# Nanobody substitutions against ribosomal protein bS6

The target is bS6, a protein of the small ribosomal subunit, from Alphaproteobacteria. Its site is a sheet of strands bearing hydrophobic and charged side chains, flanked by a loop and the C-terminal tail.

Target sequence: MSNFELVCIYKAELNKQIQNKINENVEKSINEKGGKIIDKEIWGLKDLSYPINKSKKGFYIFFQIDIDSRELAKLNNALNLEENIIRHMAIKVEKHETLPTIMAEQKTN

Starting nanobody: QVQLQESGGGLVQAGGSLRLSCAASGNLSGILLVGWYRQAPGKEREFVAAILLDGIANYADSVKGRFTISRDNAKNTVYLQMNSLKPEDTAVYYCASTSTPYWGQGTQVTVSS

Every structure and binding verdict here is computed, not measured. Residues are numbered sequentially along each chain, without an antibody numbering scheme. All substitutions are in the binder, and each mutant is compared with the incumbent, the best design so far.

## The rim of the sheet

Does D to A at position 54 make the binder stick better?

Prediction: No, it makes binding far worse. In CDR2, D54 forms a salt bridge with target R87 and rests against M89. Alanine cannot pair with arginine, which may explain why the mutant finds no reliable pose.

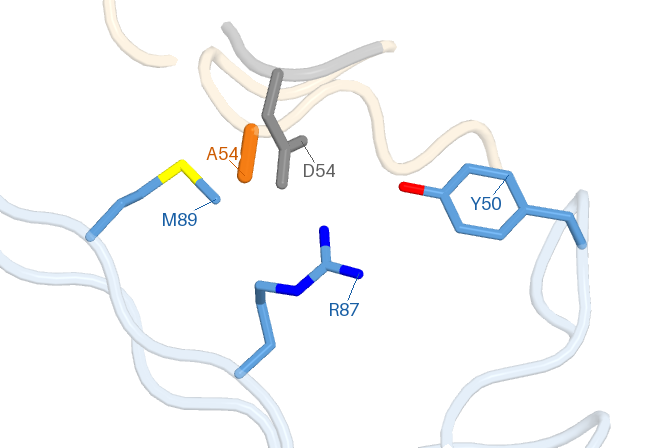
D to A at position 54, overlaid on the incumbent's pose near target Y50, R87 and M89, with old side chain gray, new orange and target blue. In every panel, a dashed line is a polar contact in that particular model; the discussion ignores those that don't recur across predictions.

Does I to V at position 31 do anything to binding?

Prediction: Not really, it is about neutral. Either side chain at this CDR1 position only grazes target I91, so trimming a carbon plausibly costs little. I31 stays.

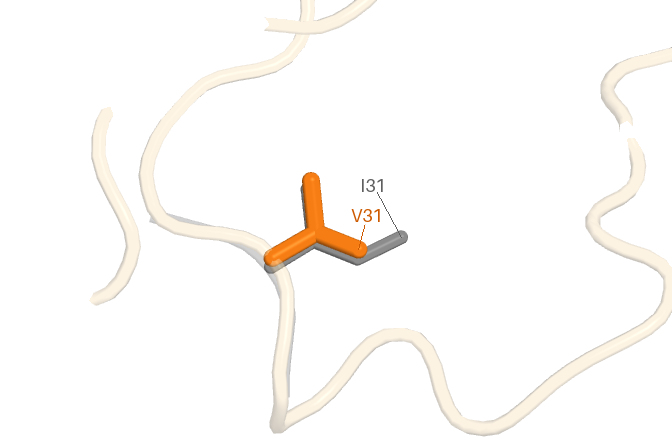
I to V at position 31, with no target residue near enough to draw.

Are I to Y at position 31, N to D at 58 and Y to F at 59 worth keeping together?

Prediction: No, binding declines sharply. No dependable pose emerges. In the incumbent's CDR2, N58 lies against target K46, while Y59 skims D47 and S49. The new aspartate might be repelled by target D47, but no single substitution can be blamed.

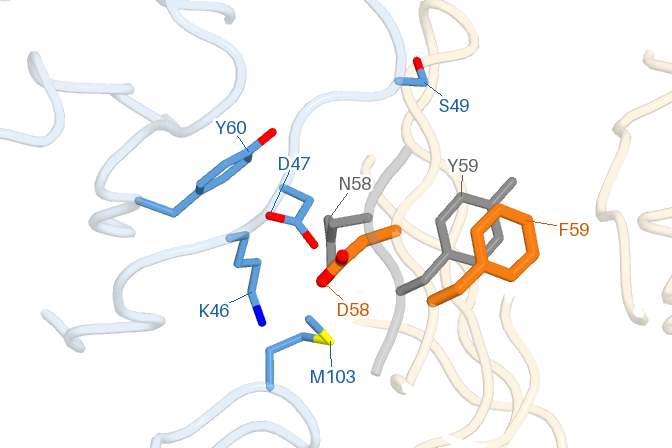
N to D at position 58 and Y to F at 59, near target K46, D47, S49, Y60 and M103.

## The target's tail

Is G to R at position 35 tolerated without loss of affinity?

Prediction: No, much affinity is lost. G35, in CDR1, scarcely reaches target I102, and arginine leaves the complex without a credible pose. A long, charged side chain probably sits poorly beside the hydrophobic I102 and M103.

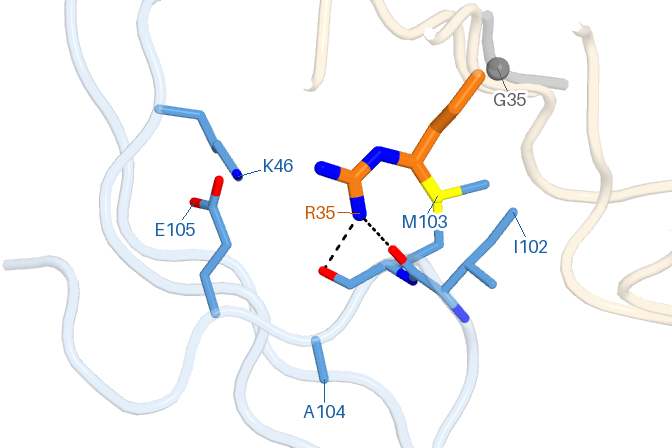
G to R at position 35, near target K46, I102, M103, A104 and E105.

Does G to Y at position 35 tighten the binder's hold?

Prediction: Yes, it improves binding. Tyrosine packs against target I102 and M103, apparently filling space that glycine leaves empty. Binder R45 also reaches I102, and target F62 exchanges binder L32 for T98 as a partner. This mutant becomes the incumbent.

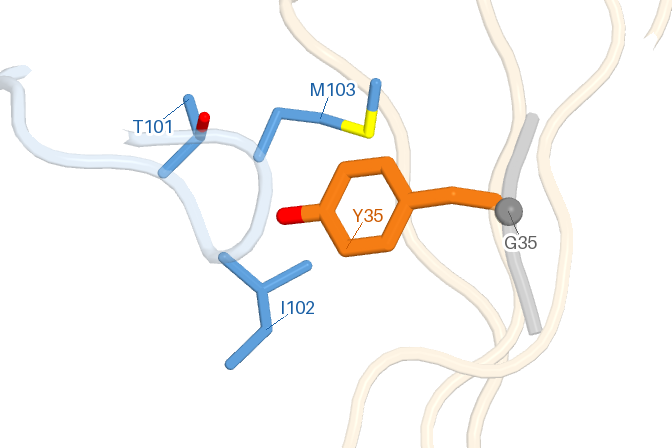
G to Y at position 35, near target T101, I102 and M103.

Do Y to W at position 35, L to W at 52 and P to H at 101 affect binding?

Prediction: Yes, they weaken it greatly. W35 still meets target I102 and M103. In CDR2, W52 retains target V7 and Y60 but trades M89 for I9. In CDR3, H101 gives up proline's packing on target E97 and hydrogen bonds to the backbone of target T98 and P100.

Binder L33, R45 and I56 lose their contacts with target M103, I102 and L48, respectively. The added bulk may pry the surfaces apart, though the culprit is unresolved.

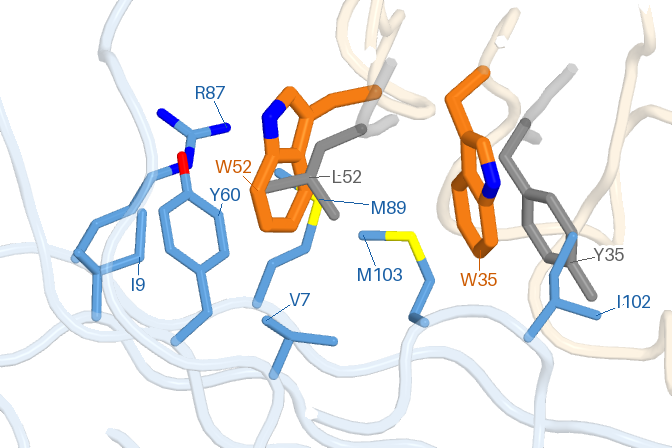
L to W at position 52 and Y to W at 35, near target V7, I9, Y60, R87, M89, I102 and M103.

## CDR2, the flanking loop and the sheet

Would M in place of I at position 56 be worth adopting?

Prediction: Yes, binding improves with it. Methionine keeps isoleucine's packing on target L48, Y50 and I52 and adds S49, while binder L32 regains target F62. A longer, flexible side chain may follow this loop more closely. M56 joins Y35 in the incumbent.

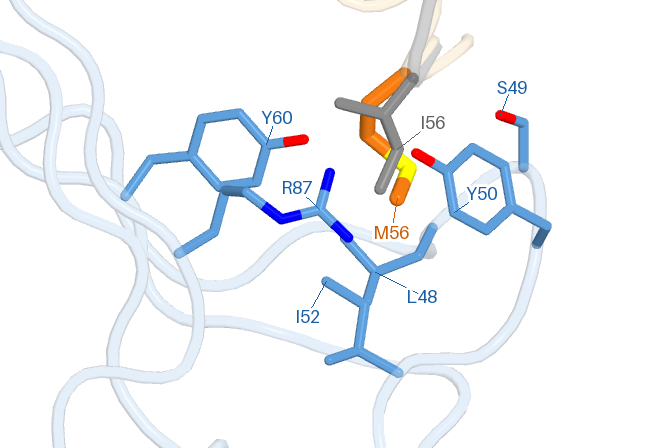
I to M at position 56, near target L48, S49, Y50, I52, Y60 and R87.

Are L to E at position 52, A to T at 57 and N to W at 58 tolerated together?

Prediction: Yes, and affinity even improves. E52 gives up target M89 but adds a hydrogen bond to its packing on Y60. T57 preserves the backbone hydrogen bonding to target S49 and adds a side-chain bond. W58 extends beyond target K46 to W43 and M103.

These gains seem to outweigh lost packing of binder L32, A50 and D54 on target F62, M103 and M89, respectively. All three substitutions are carried forward, though this mutant cannot apportion the credit.

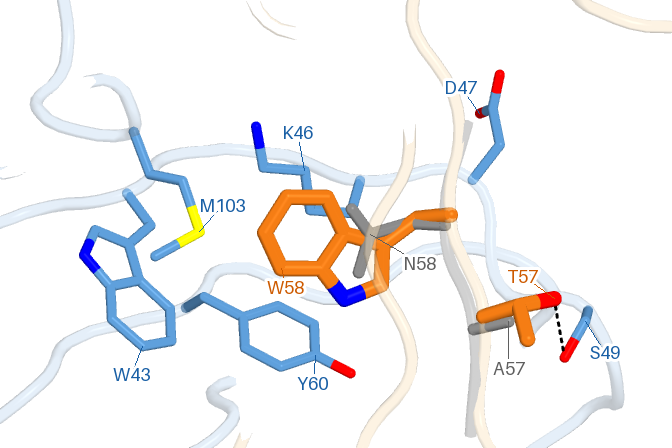
N to W at position 58 and A to T at 57, near target W43, K46, D47, S49, Y60 and M103.

Do L to V at position 32, E to Y at 52 and T to V at 57 help the binder stick?

Prediction: No, they make binding much worse. The model cannot place this mutant with confidence. Valine shortens CDR1's L32, which covers target E5, V7, M89 and I91. Tyrosine replaces the carboxylate bonded to target Y60, and V57 lacks the hydroxyl bonded to S49. Any of these could matter.

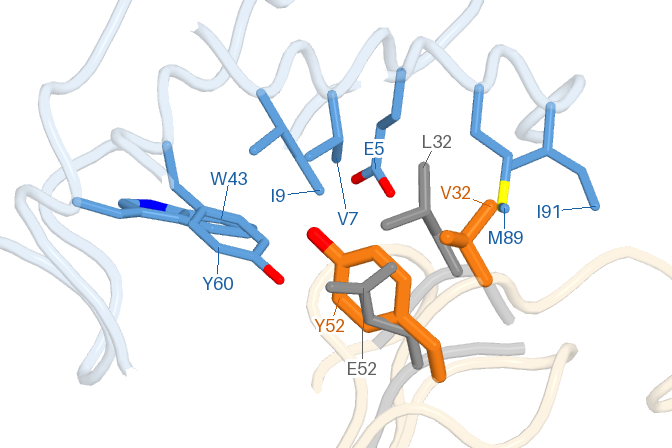
L to V at position 32 and E to Y at 52, near target E5, V7, I9, W43, Y60, M89 and I91.

Does W to N at position 58 change binding?

Prediction: Yes, it weakens it greatly. Asparagine keeps target K46 but loses W43 and M103. Binder A50 recovers M103, yet T57 loses its backbone-to-backbone bond with target S49. This reversal isolates W58, whose broad ring seems to link sheet and tail while steadying CDR2.

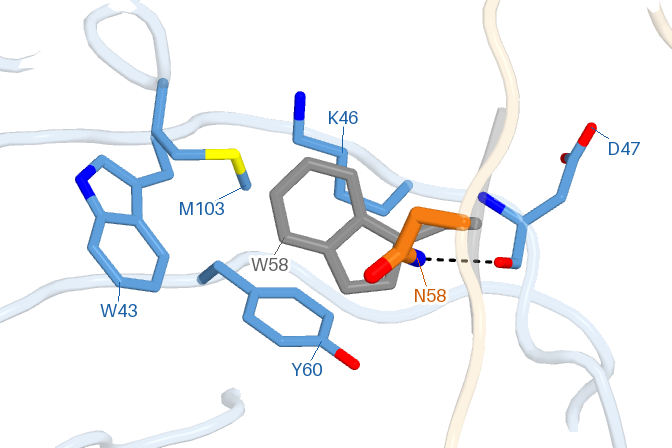
W to N at position 58, near target W43, K46, D47, Y60 and M103.

## CDR3 and the sheet

Is T to Q at position 98 worth keeping for binding purposes?

Prediction: No, binding declines steeply. Binder T98 hydrogen bonds to target E5 and nestles against W43 and F62. Glutamine can also donate hydrogen bonds, but yields no trustworthy pose, perhaps because it is too long.

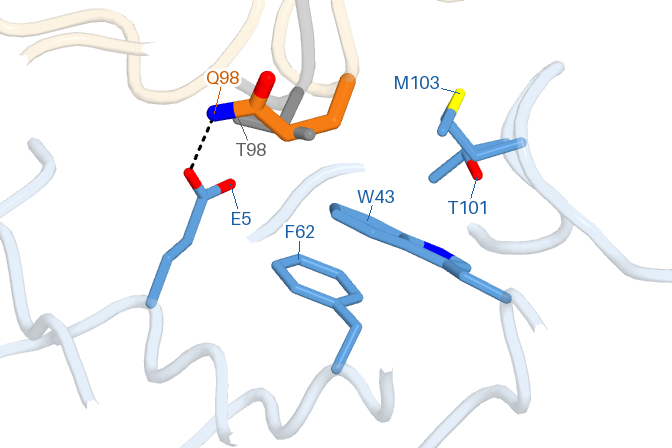
T to Q at position 98, near target E5, W43, F62, T101 and M103.

Does affinity survive T to H at position 98?

Prediction: No, the loss is large. Again the docking is uncertain. Like glutamine, histidine is polar but larger than threonine, suggesting that the space among target E5, W43 and F62 suits a compact side chain.

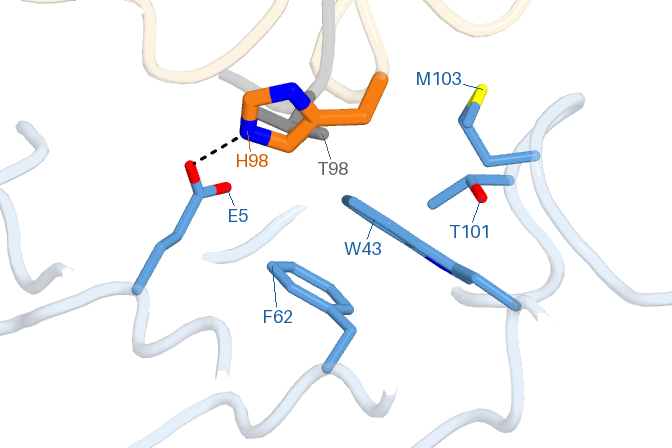
T to H at position 98, near target E5, W43, F62, T101 and M103.

Does S to D at position 99 improve the binder's grip?

Prediction: No, it makes binding far worse. S99 lies against target V93, and the mutant has no convincing pose. A negative charge may be unwelcome so near target E5 and E97.

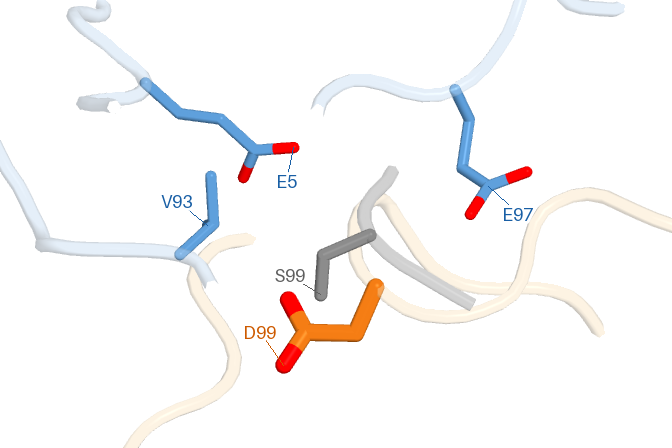
S to D at position 99, overlaid on the incumbent's pose near target E5, V93 and E97.

## CDR1 and CDR3 across the sheet and tail

Do G to I at position 30, L to E at 32 and T to N at 100 alter binding?

Prediction: Yes, they weaken it severely. No reliable complex results. In the incumbent, G30 only brushes target I91 and K92, and T100 hardly meets E97. Putting glutamate into L32's largely hydrophobic patch, beside target E5, is a plausible cause, but is not tested alone.

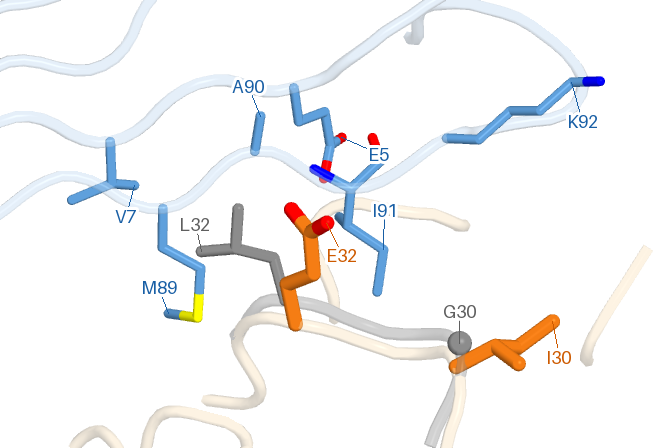
L to E at position 32 and G to I at 30, overlaid on the incumbent's pose near target E5, V7, M89, A90, I91 and K92.

Would Y to T at position 35 be worth adopting?

Prediction: No, binding falls a long way. The binder docks differently, with threonine just grazing target M103 where tyrosine packs on both I102 and M103. Losing the ring probably contributes, but the contacts do not explain why glycine supports the original pose and threonine does not.

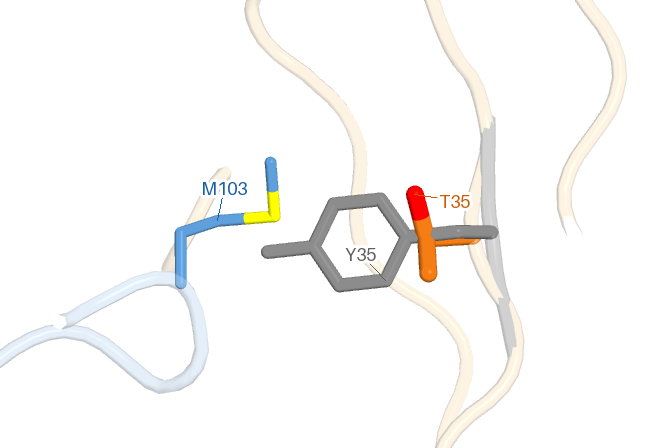
Y to T at position 35 near target M103, with the incumbent overlaid on the mutant's pose.

Are L to I at position 32, T to A at 98 and S to T at 99 tolerated without loss of affinity?

Prediction: No, affinity drops markedly. I32 keeps leucine's partners. A98 now touches target M103, while T99 leaves V93 and takes over the hydrogen bond to E5 and the packing on W43 and F62, suggesting that CDR3 has slipped.

Binder E52 gains target M89, but M56 loses S49 and W58 loses W43. The rearrangement may be costly, though no one substitution is implicated alone.

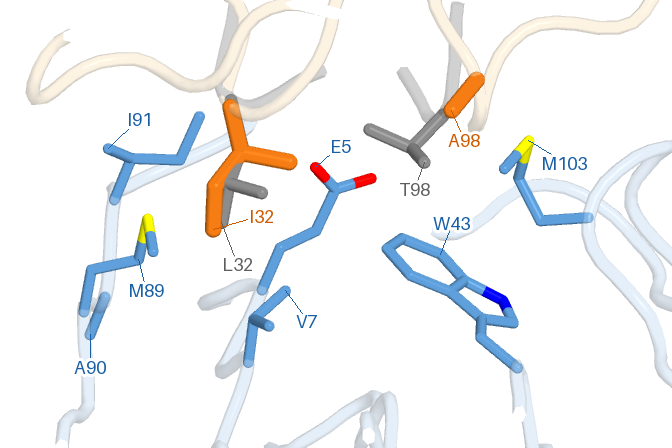
L to I at position 32 and T to A at 98, near target E5, V7, W43, M89, A90, I91 and M103.

## The whole interface

The best design carries Y35, E52, M56, T57 and W58. Its interface is modelled with confidence, and its predicted binding is far better than the starting nanobody's.

Final nanobody: QVQLQESGGGLVQAGGSLRLSCAASGNLSGILLVYWYRQAPGKEREFVAAIELDGMTWYADSVKGRFTISRDNAKNTVYLQMNSLKPEDTAVYYCASTSTPYWGQGTQVTVSS

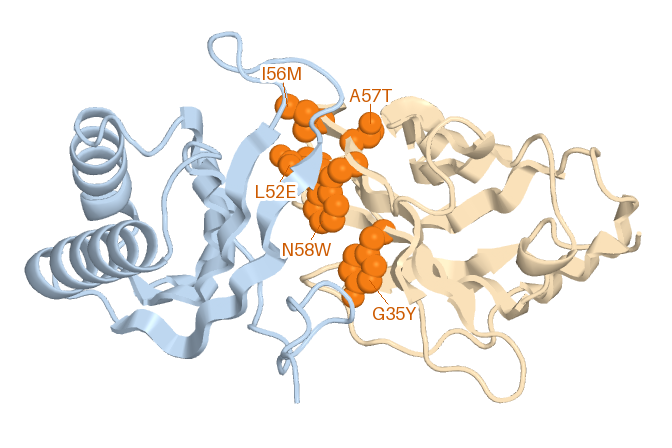
The final complex, with target pale blue, binder pale orange and side chains that differ from the start as orange spheres.

The predictions favor aromatic packing at the target's tail: binder Y35 against I102 and M103, and W58 spanning W43, K46 and M103. They also favor flexible, hydrophobic M56 along the target's L48 to I52 loop.

Among polar contacts, they favor acidic D54 opposite target R87 and compact T98 bonded to E5. Binder L32 on the sheet, E52 at target Y60 and T57 at S49 belong to the best design, though their separate contributions are untested.

The predictions argue against arginine or threonine at binder position 35, alanine at 54, a return to asparagine at 58, larger polar side chains at 98 and aspartate at 99.